# Designing a Minibinder for an ABC Transporter ATP-Binding Protein

A methionine sits amid a run of valines in one β-strand of the target, an ABC transporter ATP-binding protein from Actinomycetes. The starting design, a 68-residue minibinder, pairs its first strand with this strand and rests a helix on nearby nonpolar residues. Every structure and outcome here is computed, and no binding has been measured.

Target: MRDIDGDELMSRLSIVFQDVYLFEGTIEDNVRLGRPDATKEEVRRAATAARLDEVVARLPQGWDTEVGEGGAALSGGERQRVSIARALLKDAPVLLLDEATSALDPESEQAVQEGLDRLMRGRTVVMVAHRLHTVRDADTIAFLEDGRIVESGTHQELLERDGKYAAFWKIATHQPA

Starting binder: PHRRVLIVLMMDDGSHGVGPLDPRELPPEFREALLEMVERRAGRRMEVTEEPADDPDRVYLVVRPVRR

Predicted complex (target, then binder):
């Protein structure tokens, strides 16, 4: 486990949590967690792709702004941009995403979505979804009962089967399938 | 081009299913990361198990509450 290339093994997975936690340190430190040996130029490129540069530009201490406990308070959308920049910098082939809530102001929501779109390109993305419209649009839906997969398929396939997923959907949306 | 695998939440006990996946293509830390993500969202202890998929080279990873 303490073998060589522990950093290389970790570089194969990027994670974006719903609630982003920033560590004590600067904004640059938090982005650099994605790849500790990244150059300043690489950090700035990743940040620009996440539209984090716009957040930094309005802060008096810029990239050296201290964040985390006791530091500057960043909004949810601003914290998300840090997390997206970190993931872009890491550039891992597999991305694990927790679907963010929609509790962002409209400007932040647009910026975060653009960053996520860039982040997802060219990668295998696994998204933990928890909103009904996201489930509807999924490539594959797995319906679980008692921790077991009892049905799987697209939304339309599962509705046409008129089974447990269709019954759940009807109740959850108050409409016939 | 990019690929997406979406996970469906079915909410009777907070369990999640991910898949179908070839587990050999996942980074070694993936299971622990998935578990942590779901535990943070659920606010309770969870465990990861594998369920067979129709394709014998693939599985579902199922994250479910720890039983007592």
């Amino acid at each position: 486990m303490r073998d060589i290339d522990g950093d290389e093994l970790m570089s194969r997975l990027s994670i974006v949590f719903q609630d982003v936690y920033l560590f004590e340190g600067t904004i640059e430190d938090n982005v650099r967690l994605g790849r500790p040996d990244a150059t300043k130029e690489e950090v700035r490129r990743a940040a620009t792709a996440a539209r984090l540069d716009e957040v930094v530009a309005r802060l008096p201490q810029g990239w050296d702004t201290e964040v985390g406990e006791g530091g500057a308070a960043l909004s949810g959308g601003e914290r998300q941009r840090v997390s997206i920049a970190r993931a872009l910098l890491k550039d891992a082939p597999v991305l694990l995403l927790d679907e963010a809530t929609s509790a962002l102001d409209p400007e932040s929501e647009q910026a975060v979505q653009e960053g996520l779109d860039r982040l997802m390109r060219g990668r295998t993305v696994v998204m933990v979804a928890h909103r009904l419209h996201t489930v509807r649009d999924a490539d594959t839906i797995a319906f679980l009962e008692d921790g077991r997969i009892v049905e799987s398929g697209t939304h339309q396939e599962l509705l046409e089967r008129d089974g447990k997923y269709a019954a759940f959907w009807k109740i959850a949306t108050h409409q016939p399938a | 081009p990019h690929r997406r695998v979406l996970i469906v939440l079915m909410m009777d006990d907070g369990s999640h299913g991910v898949g179908p996946l070839d587990p050999r293509e996942l980074p070694p830390e993936f299971r622990e990361a998935l578990l942590e993500m779901v535990e943070r969202r659920a606010g309770r202890r969870m465990e990861v198990t594998e369920e067979p998929a129709d394709d014998p080279d693939r599985v579902y990873l199922v994250v479910r509450p720890v039983r007592r």

Each candidate makes its swaps in the best design so far and is compared with it.

## 1. Arg3→Lys

Arg3→Lys in the binder is expected to leave affinity for the target intact. This loop residue keeps its positive charge but trades a backbone hydrogen bond with target Val125 for contact with target Met120. A few neighboring contacts disappear at no apparent cost. The starting design stays.

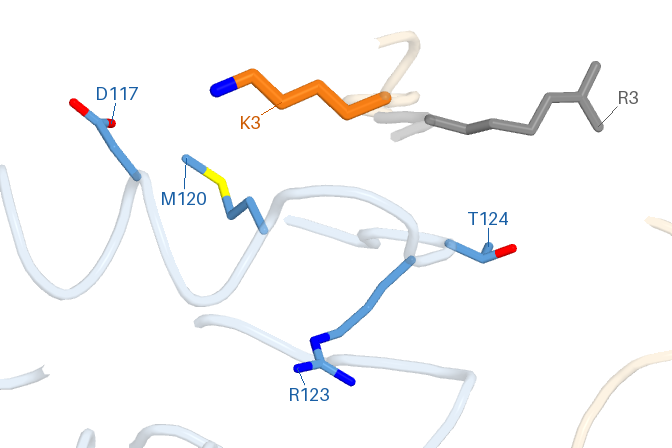
Arg3→Lys near target Met120 and Arg123, with the old side chain gray, the new one orange and target residues blue. Dashes in these pictures mark polar contacts in a single prediction; only those that persist from model to model count as bonds in the text.

## 2. Val8→Ile and Pro27→Tyr

Val8→Ile with Pro27→Tyr is likely a setback. Binder Val8, in the first strand, touches target Val135, Ile141 and Ala142, while the loop residue Pro27 meets target Arg12, Leu13 and Val94. Both replacements are larger, but the candidate has no reliable modelled placement, so the cause is uncertain. Neither is kept.

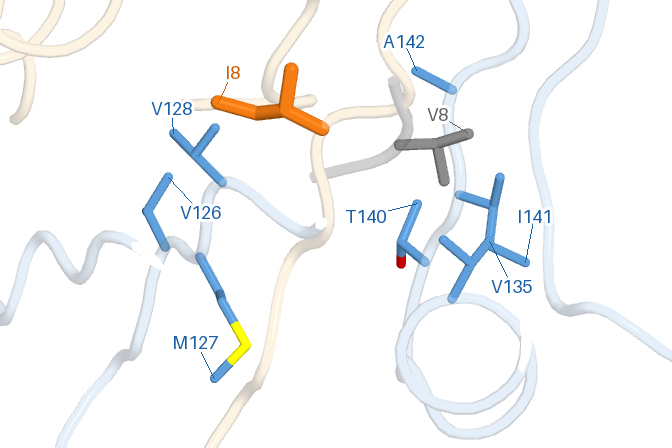
Val8→Ile among target Val135, Ile141 and Ala142.

## 3. Ile7→Ala and Leu34→Phe

Here Ile7→Ala with Leu34→Phe raises predicted binding. Binder Ile7 forms backbone bonds with target Met127 and Ala129 and leans against Val128, whereas alanine only grazes target Met127 and Val135. In the binder's helix, Phe34 keeps leucine's contact with target Leu96 and also reaches Val128. The ring may cover nonpolar surface that the smaller strand residue vacates, though their effects cannot be separated. Both carry forward.

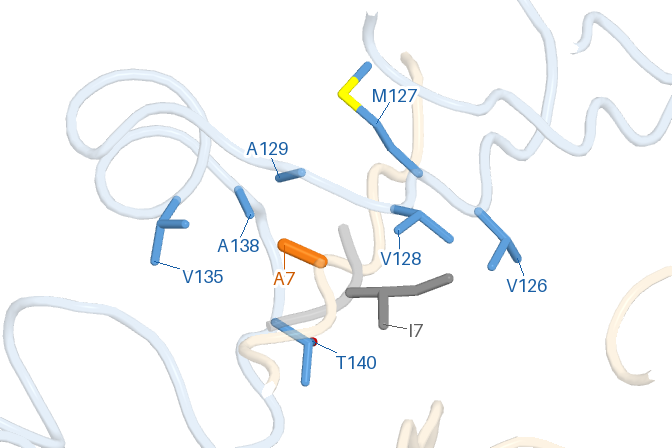
Ile7→Ala beside target Met127, Val128 and Val135.

## 4. Tyr60→His

Following Tyr60→His, the binder's predicted affinity for the target increases. Tyrosine, in the binder's fourth strand, touches target Ile149 and hydrogen-bonds to Ser152. The smaller histidine retains only Ile149, so the contacts do not explain the gain, although the bond to serine appears dispensable. His60 is kept.

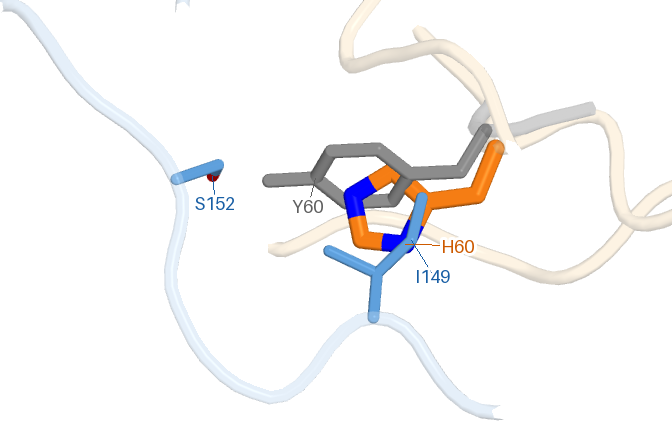
Tyr60→His near target Ile149 and Ser152.

## 5. Val5→Ile and His16→Ala

Following Val5→Ile and His16→Ala, this binder is predicted to bind the target much more strongly.

The first strand has already shifted from its starting register: binder Val5 now touches target Ala138 and makes backbone bonds with Asp139 and Thr140. Isoleucine preserves all this. In the second strand, His16 lies against target Val128, whereas alanine merely brushes target Leu144. Binder Val8 and Met10 now reach Val128, suggesting that removing the polar ring admits better nonpolar partners. Neither swap is tested alone, and both carry forward.

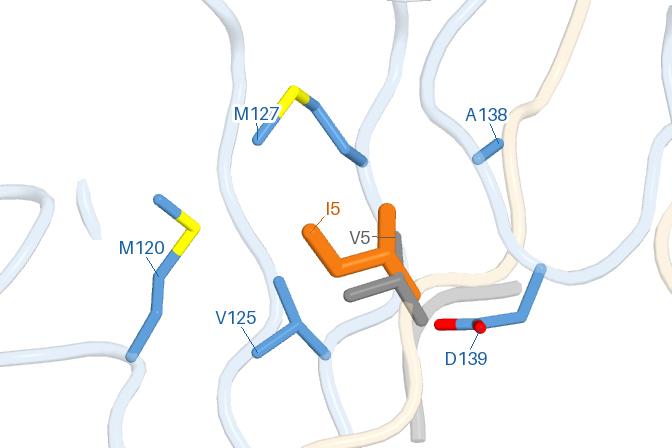
Val5→Ile beside target Val125, Ala138 and Asp139.

## 6. Ala16→Leu and Pro27→Met

The predicted consequence of Ala16→Leu with Pro27→Met is greatly weakened binding. Leucine adds bulk to the binder's second strand near target Leu144, and methionine replaces the rigid proline facing target Arg12, Leu13 and Val94. Crowding or a loosened loop could be responsible, but the modelled complex is too uncertain to tell. Both are discarded.

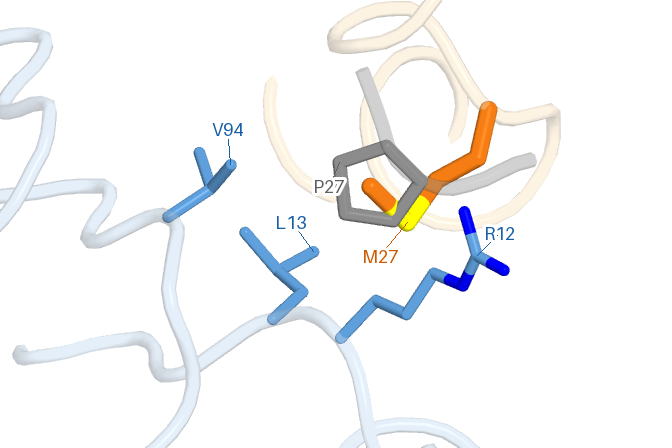
Pro27→Met near target Arg12, Leu13 and Val94.

## 7. Leu6→His and Pro20→Ala

Leu6→His with Pro20→Ala in the binder is expected to leave affinity about the same. Histidine keeps leucine's backbone bonds with target Val125 and Met127 and adds contact with Val126 and Thr140. The loop residue Ala20 gives up proline's faint contact with target Thr140 and Ser152, and binder Glu29 and Arg64 also lose contacts. Gains and losses may cancel, and neither swap is adopted.

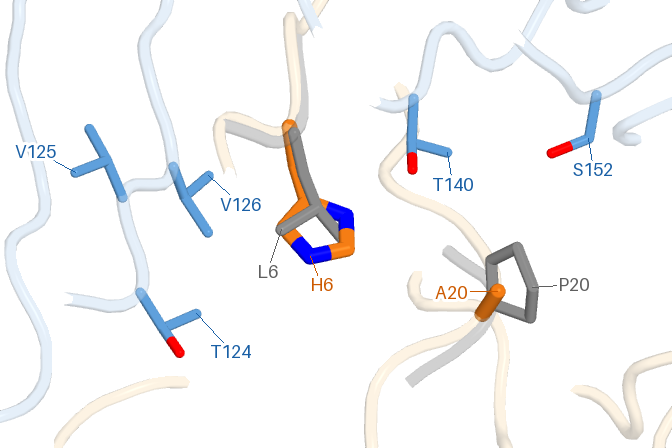
Leu6→His and Pro20→Ala with target Val126, Thr140 and Ser152.

## 8. Val8→Met and Ala16→Ile

Val8→Met with Ala16→Ile is likely a major setback. Methionine preserves valine's backbone bonds with target Met127 and Ala129, but its side chain moves from Met127 and Val128 to Val126. Binder Ile16 takes up contact with target Val128, which binder Met10 loses. The larger side chains may be competing for limited room. Both are dropped.

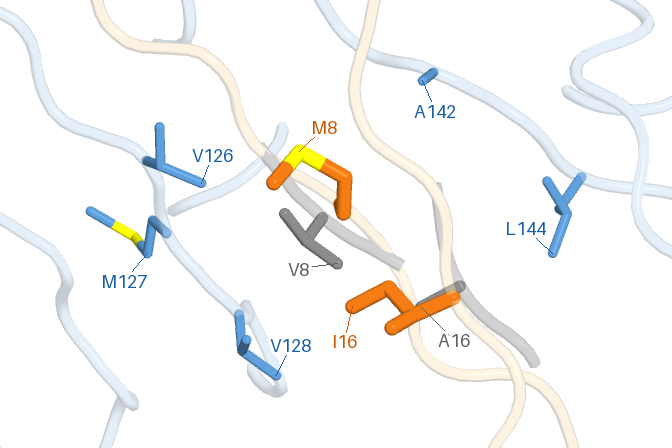
Val8→Met and Ala16→Ile around target Val126, Met127 and Val128.

## 9. Ala7→Pro and Glu29→Asp

Here Ala7→Pro with Glu29→Asp lowers predicted binding. Proline touches target Ala138 and Ile141, but alanine's backbone bond with target Thr140 disappears, as does the one from binder Ile5. Proline lacks an amide hydrogen, so it plausibly disrupts strand pairing. In the helix, Asp29 stays against target Leu13 and adds a hydrogen bond to Ser11. Neither swap is kept.

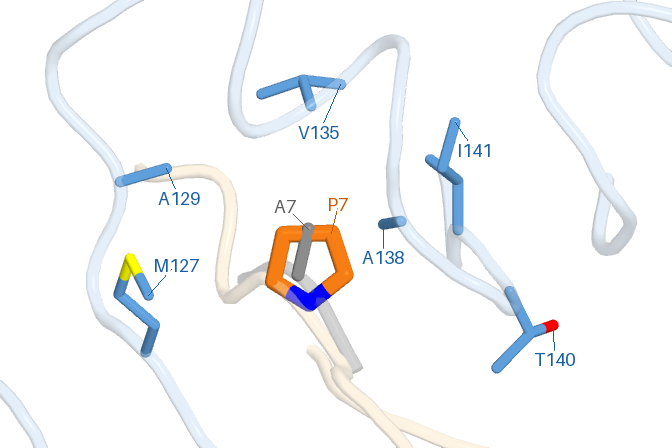
Ala7→Pro near target Ala138, Thr140 and Ile141.

## 10. Leu6→Lys and Ala7→Val

Following Leu6→Lys and Ala7→Val, predicted affinity decreases. Lysine keeps the backbone bonds with target Val125 and Met127 and touches Val126. Valine retains the bond with target Thr140, adds one with Ala142, and meets Val135 and Ala138, while binder Ile5 loses its contact with Ala138. A charge beside nonpolar surface, or crowding within the strand, may outweigh the added contacts. Both swaps are set aside.

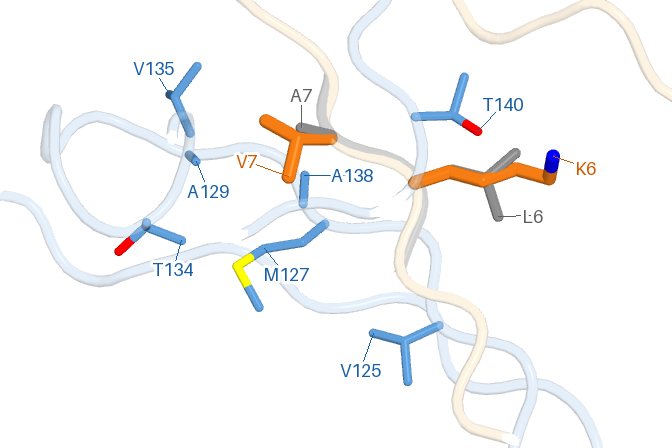
Leu6→Lys and Ala7→Val with target Val125, Val135 and Ala138.

## 11. Met37→Lys

Following Met37→Lys, this binder is predicted to bind more weakly. The helix methionine nestles among target Phe17, Leu96, Leu97, Asp98 and Val128. Lysine gains a salt bridge with target Asp98 and a hydrogen bond to the Val16 backbone, but loses Phe17, and binder Phe34 slips off target Leu96. The polar bonds probably fail to repay the cost of placing a charge in this largely hydrophobic patch. Met37 stays.

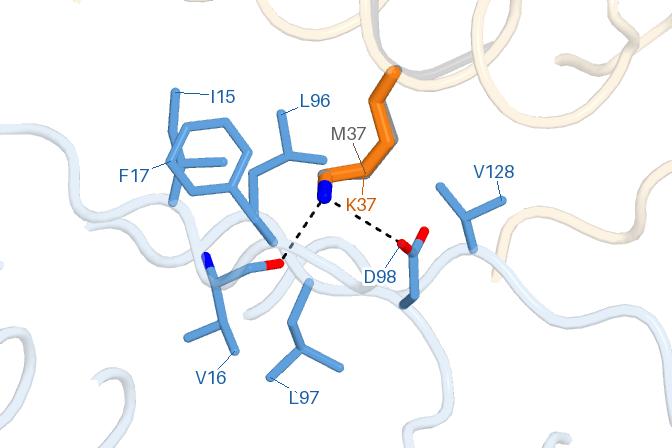
Met37→Lys among target Phe17, Leu96, Asp98 and Val128.

## 12. Ala7→Val and Leu9→Asp

The predicted consequence of Ala7→Val with Leu9→Asp is much weaker binding. Binder residue 7 switches its backbone pairing from target Thr140 to Met127 and Ala129, and Ile5 leaves target Asp139 for Val125, restoring the starting register. In the following loop, aspartate meets target His130, abandoning leucine's contact with Phe143. Either the slipped strand or the lost hydrophobic contact could account for the drop. Neither swap is retained.

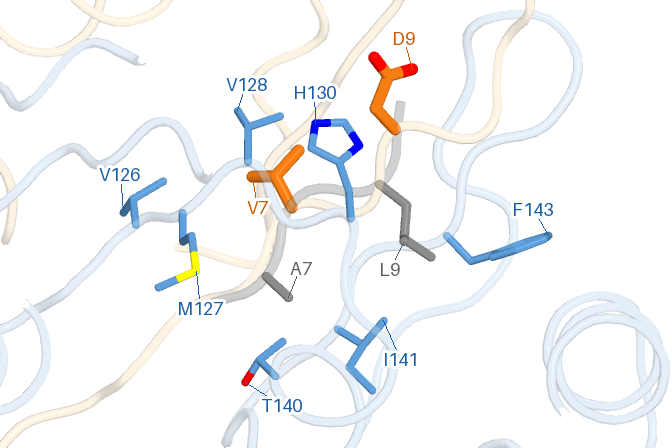
Ala7→Val and Leu9→Asp near target Met127, His130 and Phe143.

## 13. Val8→Leu

Val8→Leu in the binder is expected to lower affinity for the target. Leucine makes the same backbone bonds with target Met127 and Ala129 and touches the same Met127 and Val128, so the contacts offer no explanation. Valine's compact, strand-favoring shape may fit better, consistent with the candidates bearing isoleucine or methionine here. Val8 stays.

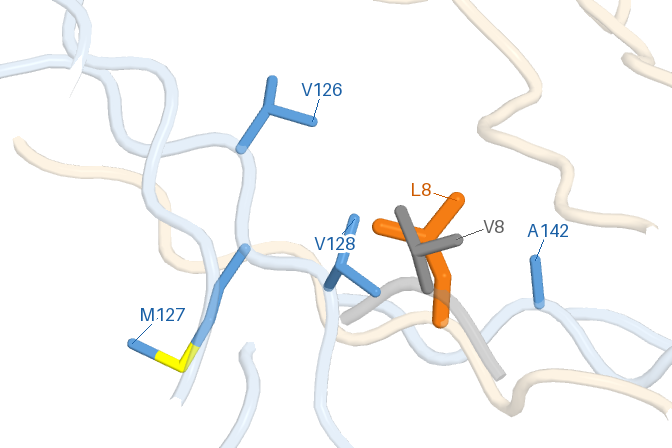
Val8→Leu beside target Met127 and Val128.

## 14. Leu6→Tyr and Leu61→Phe

Leu6→Tyr with Leu61→Phe is likely an improvement. Tyrosine keeps the backbone bonds with target Val125 and Met127 and spreads across Thr124, Val126 and Thr140, a β-sheet surface suited to a flat ring. Binder position 61, in the fourth strand, has no consistent target contact before or after, though it could act through the fold. Binder Leu26 and Phe34 also gain contacts, with target Val94 and Val126 respectively. Both swaps carry forward.

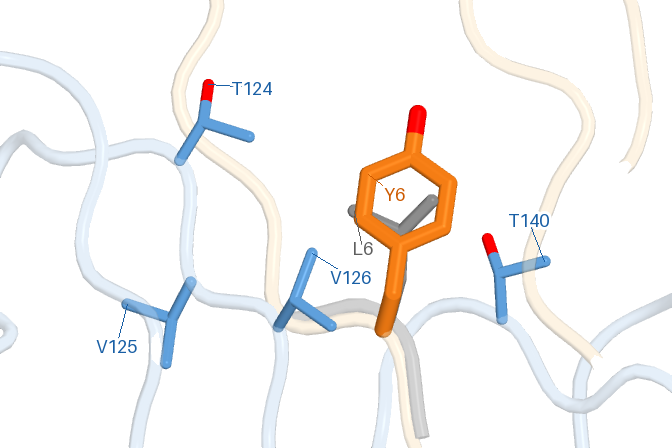
Leu6→Tyr against target Thr124, Val126 and Thr140.

## 15. Tyr6→Phe and Glu36→His

Here Tyr6→Phe with Glu36→His keeps predicted binding steady. Phenylalanine reproduces tyrosine's contacts with target Thr124, Val126 and Thr140, suggesting that the hydroxyl matters little. In the helix, histidine rests against target Phe17, which glutamate only skims, but the pair brings no clear benefit. The best design so far is unchanged.

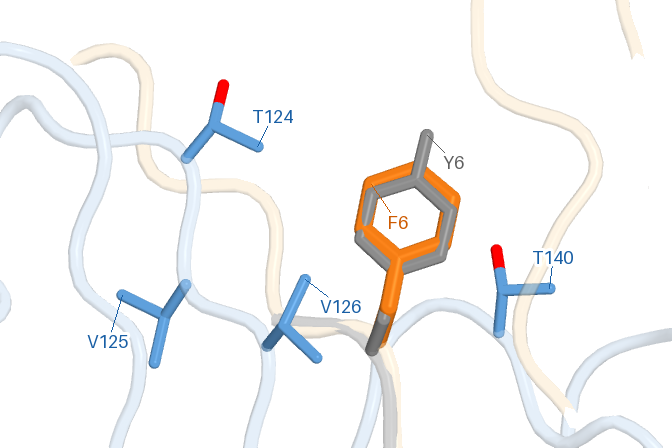
Tyr6→Phe against target Thr124, Val126 and Thr140.

## 16. Gly17→Leu and Val18→Ile

Following Gly17→Leu and Val18→Ile, predicted affinity decreases sharply. In the binder's second strand, Gly17 lies just within reach of target Ala142, Leu144 and Ile149, and Val18 touches target Val126. There may be no room for the added bulk, but without a dependable modelled complex this remains conjecture. Both are rejected.

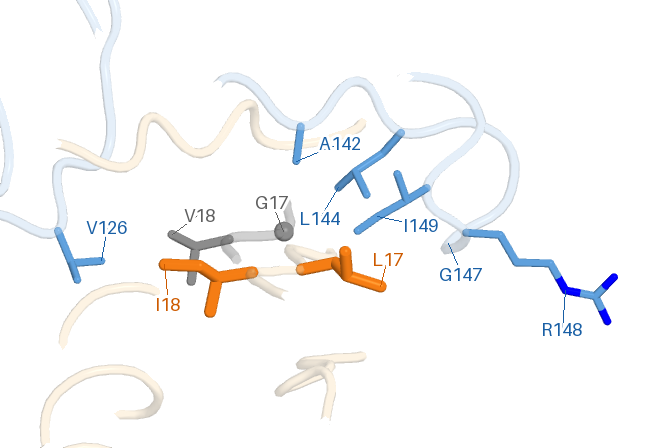
Gly17→Leu and Val18→Ile near target Val126, Ala142, Leu144 and Ile149.

## What the target wants

The best design overall is candidate 14, carrying Val5→Ile, Leu6→Tyr, Ile7→Ala, His16→Ala, Leu34→Phe, Tyr60→His and Leu61→Phe. It has a confidently modelled interface and is predicted to bind far better than the start.

Final binder: PHRRIYAVLMMDDGSAGVGPLDPRELPPEFREAFLEMVERRAGRRMEVTEEPADDPDRVHFVVRPVRR

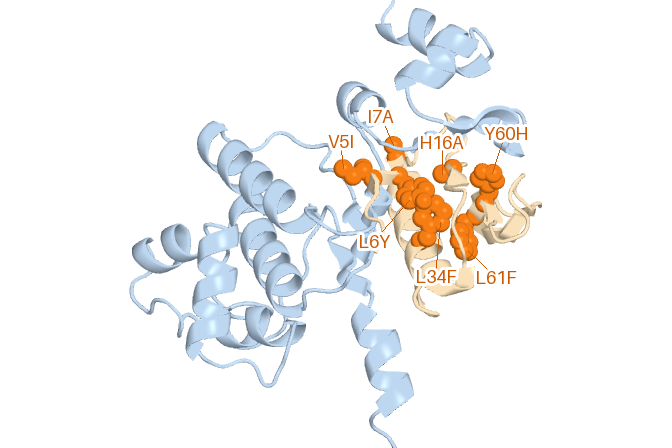
The final complex, with the target pale blue, the binder pale orange and side chains that differ from the start as orange spheres.

The predictions favor a binder strand, residues 4 to 8, that pairs with target Arg123 to Ala129 on one side and Asp139 and Thr140 on the other. Its preferred side chains are isoleucine at 5, an aromatic ring at 6, alanine at 7 and valine at 8, followed by nonpolar Leu9 against target Phe143.

In the binder's helix, they favor hydrophobic Phe34 and Met37 over target Leu96 and its neighbors, with Arg41 forming a salt bridge to target Asp98. Binder position 60 does better with histidine than with tyrosine.

The models argue most directly against leucine at binder position 8 and lysine at 37. Paired swaps also caution against proline or valine at 7, charge at 6 or 9, bulk at 16 to 18, and replacing Pro27.